The target was the cyclin N-terminal domain-containing protein of Basidiobolus meristosporus CBS 931.73.

Target sequence: MRLWYGVEHQRGHMLEVFCDRVLAWCETSPSIIYLAFKYLQRLKQYCPSLSGSAGSEIRILSIALLIAHKYLEDRPFNSRTWSVITGLPAKEIEVMEREFLACIRYQVHVSSGEYHKWKQLIDFHNDQYLQMIPWQYNS

Starting antibody Fv, numbered sequentially along VH and along VL: VH: EVQLQQSGAELVRPGASVKLSCKASGYPFYIHDMHWVKQTPVHGLEWIGAIDPNDGKTVYNQKFKGKATLTADISSTTAYMELRSLTSEDSAVYFCISKGMISQTDYWGQGTTLTVSS VL: DIVMTQSPSSLAVSAGEKVTLSCKSSQSLLDSIDGFNYLAWYQQKPGLSPTLLIYWAKYRHSGVPDRFTGSGSGTDFTLTITSVQAEDLAVYYCKQDYDGITFGGGTKLEIK

This is the structural model for those sequences.
Amino acid sequence: MRLWYGVEHQRGHMLEVFCDRVLAWCETSPSIIYLAFKYLQRLKQYCPSLSGSAGSEIRILSIALLIAHKYLEDRPFNSRTWSVITGLPAKEIEVMEREFLACIRYQVHVSSGEYHKWKQLIDFHNDQYLQMIPWQYNS
Amino acid sequence: EVQLQQSGAELVRPGASVKLSCKASGYPFYIHDMHWVKQTPVHGLEWIGAIDPNDGKTVYNQKFKGKATLTADISSTTAYMELRSLTSEDSAVYFCISKGMISQTDYWGQGTTLTVSS
Amino acid sequence: DIVMTQSPSSLAVSAGEKVTLSCKSSQSLLDSIDGFNYLAWYQQKPGLSPTLLIYWAKYRHSGVPDRFTGSGSGTDFTLTITSVQAEDLAVYYCKQDYDGITFGGGTKLEIK
């Protein structure tokens, strides 16, 4: 997480806790990650001016993950648990979740066909990124 | 861009009520909360409360409960604040503030001057 | 309620000077879970409405010149203007939104 958004000035223990949680989901429940990124896509489509500060993208991703977790899990984490994971106050999470949902017009459902197309696109970009990593012959 | 156009100056008598309006444009009205603030020379800036236009939920500063009532109309993209049982202490400039739900951006209206005089 | 105290109440400086405005809160504004200070700075030019300068103590709002710098943590916060311009004539307010919303009394900045 500290690599992706230029948030070097805000690194801390809570950001590391968040990163560990996300990496665990990549292995155990990757659908949460794919769905959260789909919600980010919808957010950008509906509310393109939402990214304004260096810290906002981590907070926005955190809320997208929260919404995806609620959609997919039988026993979703409560606001206190999300506060520990994200480093955001529970009241801030409540406001941010409401704003996010309103911005995507409460469209939290993703059809099977749309999900698979989205997953294929994400997987393609991951493959392209790995193929673009420079390789030094003498190393 | 984002604009908040507040209603014009009001001159009212003590004991009356007044309803101030704040017309929003330049953004999807439902993605921002609308806040209201009172400004006087003596007390400076005082937060009155906020409304979520999507569901009409409000939060008030305890000082203004019973004095102020906030409403919003999505179809007209307009927020309202009604002030009742007016006294000279209610004479002030009142601002509406649109606060982004995900970003930390806020925008202030131009202000409405309320004068309560007998 | 969290009381916000600003100092000085007013000051006058020459263009190009560096100024430092103080804002102190009666309780810490630093949230121990997320690490953010819930402190914002606003500028109100004569006859105009306030505009956001700084949020979470140190982040400049979009379009705010680099000469405006917010700093501090906990209960003590500072707004620094490194080279004051004529257009910086204004009253500057701090605001907390850690518990409820309260504003400081303001600092009036005049340019000699």

All structures and binding effects here, however plausible, were computed rather than measured.

## Mutant 1: VH M101H/I102N

Two hydrophobic CDR-H3 residues became polar. Their contacts were unknown, since the starting design could not be reliably placed on the target. The prediction was a worse binder. The mutant's placement was also uncertain, leaving the loss unexplained.

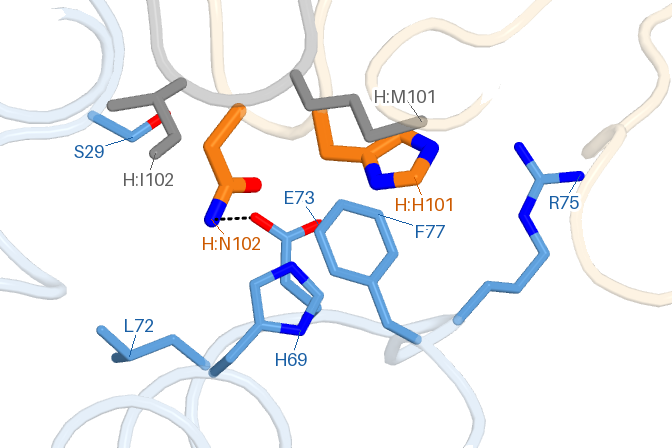
VH M101H/I102N near target H69, L72 and F77, with the old binder overlaid on the new pose (old side chains gray, new orange, target blue). Here and below, any dashes link polar atoms that lie close in one sampled model; the description keeps to bonds found in a majority of the models.

## Mutant 2: VL W56D

Aspartate replaced a CDR-L2 tryptophan whose partners were unknown. The model expected binding to fall. No trustworthy pose emerged to suggest why.

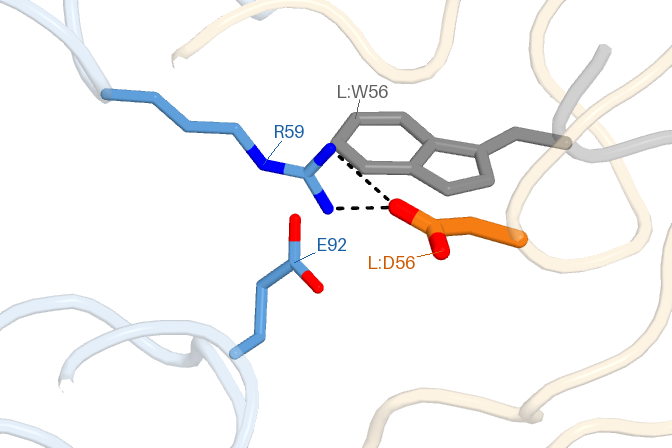
VL W56D with target R59 and E92.

## Mutant 3: VH M101K

The CDR-H3 methionine, its contacts still undefined, became lysine. In the model, this left the binder about as good as before. The pose stayed unresolved, though a long, charged side chain seemed tolerated.

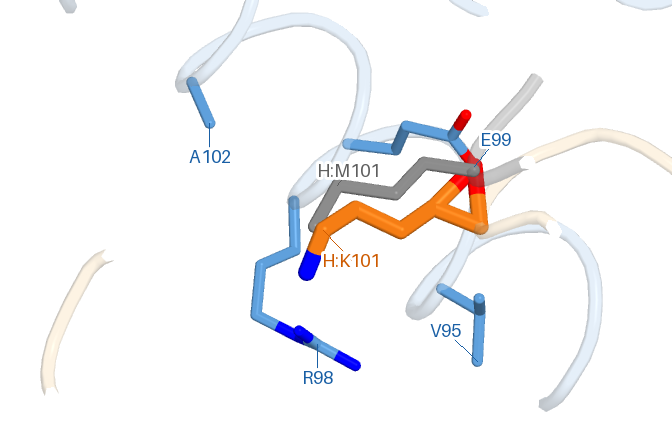
VH M101K with target V95, R98 and E99.

## Mutant 4: VL G35L

Leucine replaced a CDR-L1 glycine with no established contacts. This produced essentially no net change in predicted binding. Placement remained doubtful, and the starting design was still the current lead.

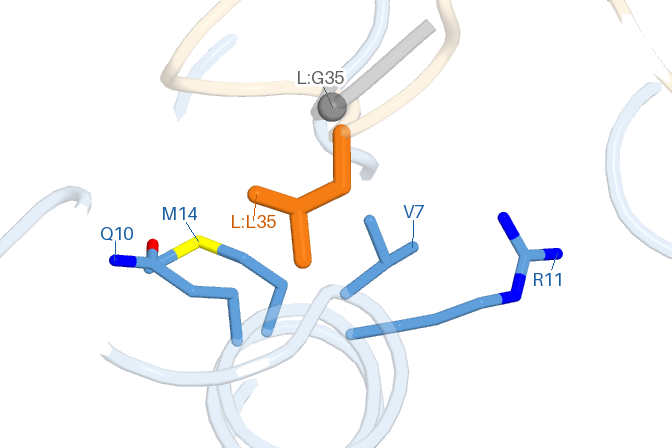
VL G35L with target Q10, R11 and M14.

## Mutant 5: VH G100Q/VL D34L

A CDR-H3 glycine became glutamine and a CDR-L1 aspartate became leucine, neither having known partners. The mutant's predicted hold on the target was far stronger, and it became the current lead. A credible pose appeared, with VH Q100 against target L50 and VL L34 against target L88. Leucine probably suited that nonpolar surface better than a charge, but neither change was tested alone.

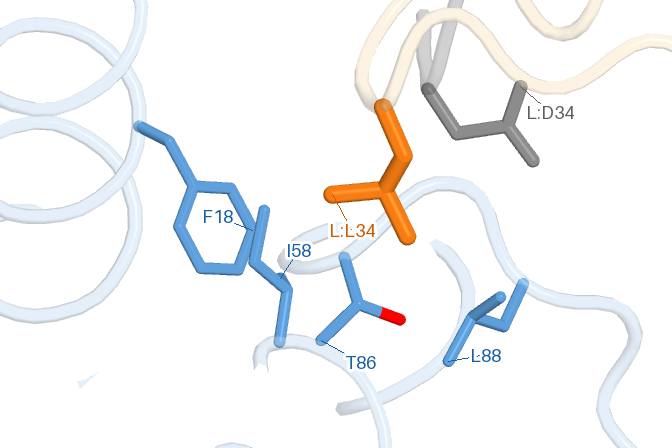
VL D34L with target F18, I58, T86 and L88, the old binder overlaid on the new pose.

## Mutant 6: VH M101H/VL Y55H

VH M101 lay against target E92, V95 and M96, its backbone hydrogen-bonded to target E99. Framework residue VL Y55 bonded to the backbone of target A54. Histidine at both gave a worse predicted binder.

Both bonds survived, but VH H101 kept only target V95 as a packing partner, and VH D33 lost its salt bridge to target K91. These losses may have outweighed new hydrogen bonds to target R59 and E92.

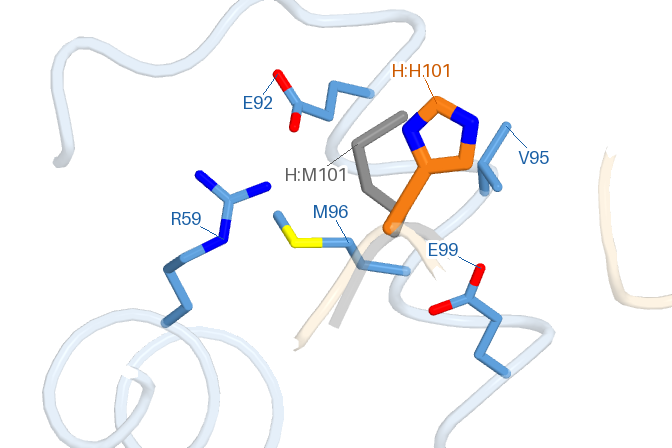
VH M101H with target R59, E92, V95, M96 and E99.

## Mutant 7: VL D31N

This CDR-L1 aspartate only grazed target G87. With asparagine, the model expected binding to rise, and the change was kept. VL N31 hydrogen-bonded to the backbone of target T86 and G87, while VL I33 gained packing against target F18 and I85. Unlike aspartate, asparagine can donate hydrogen bonds to backbone carbonyls, which probably seated the loop better.

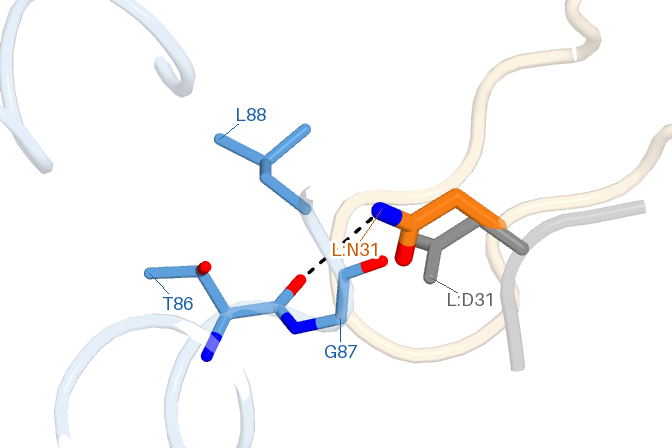
VL D31N with target T86, G87 and L88.

## Mutant 8: VH I102D/VL F36Q

VH I102 nestled among target L50, I60, M96, E99 and F100, while VL F36 in CDR-L1 rested on target R59 and L88. In the model, the polar replacements left the binder far worse, with no reliable pose. Burying a charge in a largely hydrophobic pocket was a likely cause, although losing the aromatic ring may also have mattered.

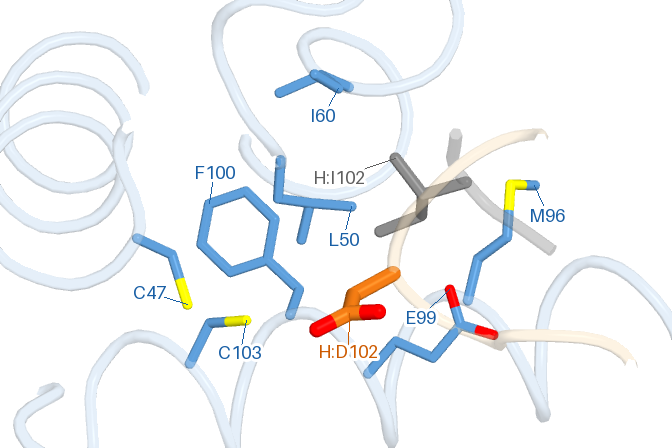
VH I102D overlaid on the earlier design's pose, among target L50, I60, M96 and F100.

## Mutant 9: VH Q100R/VL Y59D

VH Q100 brushed target L50 and E99, and VL Y59 in CDR-L2 covered target A54 and G55. Introduced into the current lead, the pair produced little net change in predicted binding and was not kept. VL D59 formed a salt bridge with target R11, while VH R100 scarcely reached target E99. The bridge may simply have offset the lost tyrosine packing.

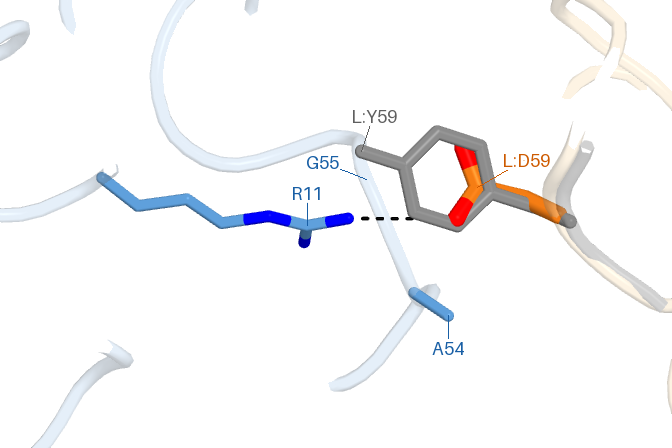
VL Y59D with target R11, A54 and G55.

## Mutant 10: VL W56D

This change returned with the tryptophan now lying against target G55, S56 and R59. The modelled hold on the target was stronger, and the mutant became the current lead. VL D56 formed a salt bridge with target R59, which VH Q104 also now touched. The same change had hurt the starting design, so its benefit probably depended on a pose that presented the arginine.

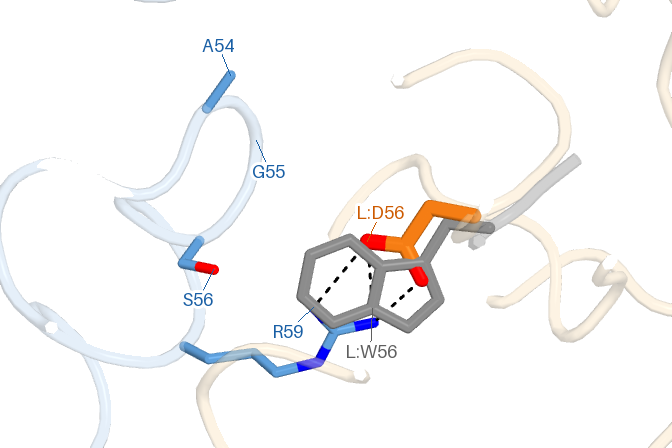
VL W56D with target G55, S56 and R59.

## Mutant 11: VL L34S/D56Q

VL L34 sat among target F18, I58, T86 and L88, and VL D56 paired with target R59. Replacing both gave a worse predicted binder. The serine only skimmed target I58 and T86, and the glutamine traded the salt bridge for a hydrogen bond to the backbone of target G55. Lost packing and lost charge pairing could each have contributed.

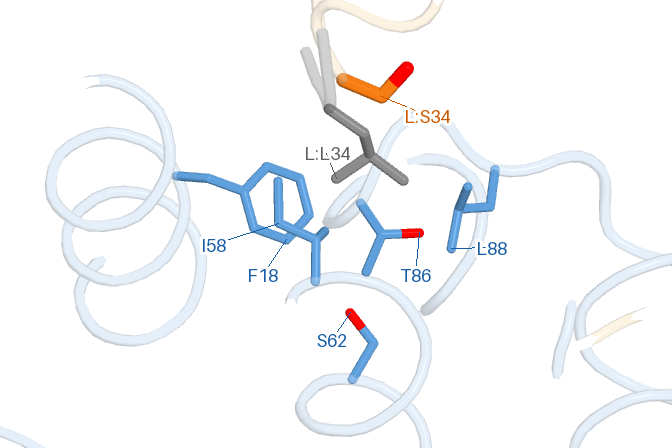
VL L34S with target F18, I58, T86 and L88.

## Mutant 12: VL I33D/L34S

VL I33 contacted target F18, R21, I85 and T86, adjoining the patch covered by VL L34. With both made polar, the model expected binding to fall sharply. VL D33 lay against target G87 instead, VL S34 made only glancing contacts, and VL N31 lost its bond to target T86. Removing both hydrophobic side chains probably loosened CDR-L1 as a whole.

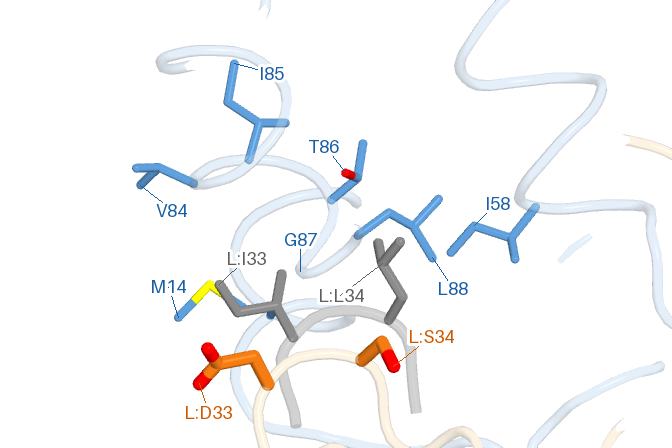
VL I33D/L34S with target I58, I85, T86, G87 and L88.

## Mutant 13: VH M101N/VL N31L

VH M101 touched target E92 and M96 and bonded through its backbone to target E99. VL N31 bonded to the backbone of target T86 and G87. In the model, the changes left the binder far worse, and it could no longer be placed reliably. Leucine cannot make asparagine's side-chain hydrogen bonds, which offered one explanation, but the effect of losing methionine could not be separated.

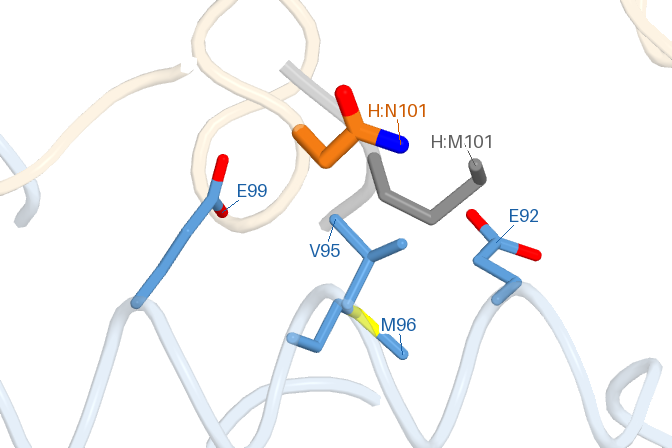
VH M101N with target E92, V95, M96 and E99.

## Mutant 14: VH I31V/D33N

In CDR-H1, VH I31 touched target E99 and bonded through its backbone to target R98, while VH D33 formed salt bridges with target K91 and R98. Introduced into the current lead, the changes produced a predicted gain in binding and were kept.

VH V31 retained its predecessor's contacts and added target A102, whereas VH N33 only grazed target V95 and R98. VH Y30 gained packing and a backbone hydrogen bond with target R98, and VL Y55 bonded to target S53. A better loop fit may have outweighed the lost bridges, though neither change was isolated.

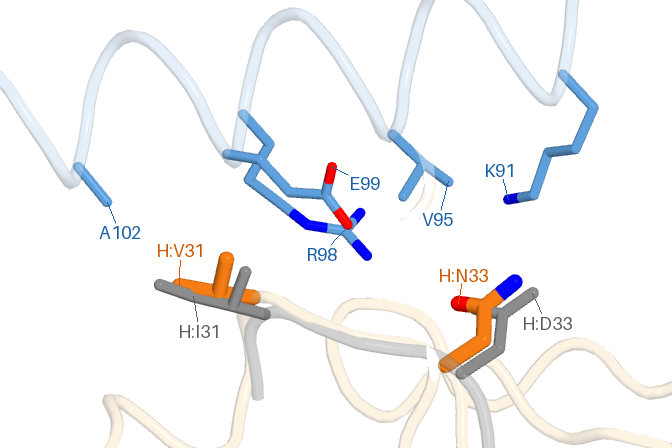
VH I31V/D33N with target K91, V95, R98, E99 and A102.

## What the predictions favored

Mutant 14 was the best design overall, with a confidently modelled interface and far better predicted binding than the start. It carried VH I31V/D33N/G100Q and VL D31N/D34L/W56D.

Final sequence: VH: EVQLQQSGAELVRPGASVKLSCKASGYPFYVHNMHWVKQTPVHGLEWIGAIDPNDGKTVYNQKFKGKATLTADISSTTAYMELRSLTSEDSAVYFCISKQMISQTDYWGQGTTLTVSS VL: DIVMTQSPSSLAVSAGEKVTLSCKSSQSLLNSILGFNYLAWYQQKPGLSPTLLIYDAKYRHSGVPDRFTGSGSGTDFTLTITSVQAEDLAVYYCKQDYDGITFGGGTKLEIK

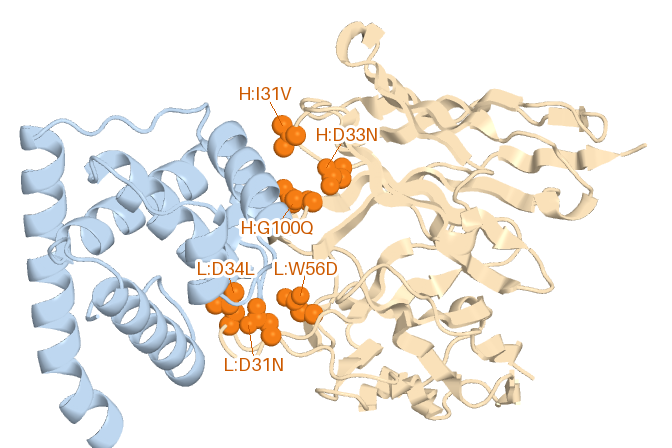
The final complex, with the target pale blue, the binder pale orange and side chains that differ from the start as orange spheres.

The predictions favored hydrophobic anchors in two places. VH I102 filled the pocket lined by target L50, I60, I63, M96 and F100, with VH M101 packed alongside. VL I33, L34 and F36 covered the patch around target F18, I58, I85 and L88.

Around these, the best-supported preferences, each tested alone, were a neutral hydrogen-bond donor at VL 31 for the backbone of target T86 and, once the pose was established, an acid at VL 56 for target R59. In CDR-H2, the untested acids VH D52 and D55 paired with target K91, and the former also with target R98. CDR-H1 did better with valine at VH 31 and asparagine at VH 33 together.

Salt bridges did not guarantee improvement, as the mutant that paired with target R11 showed. The predictions argued against combinations that put polar residues at the hydrophobic anchors, histidine or asparagine at VH 101, a nonpolar side chain at VL 31, or a neutral one in place of VL D56.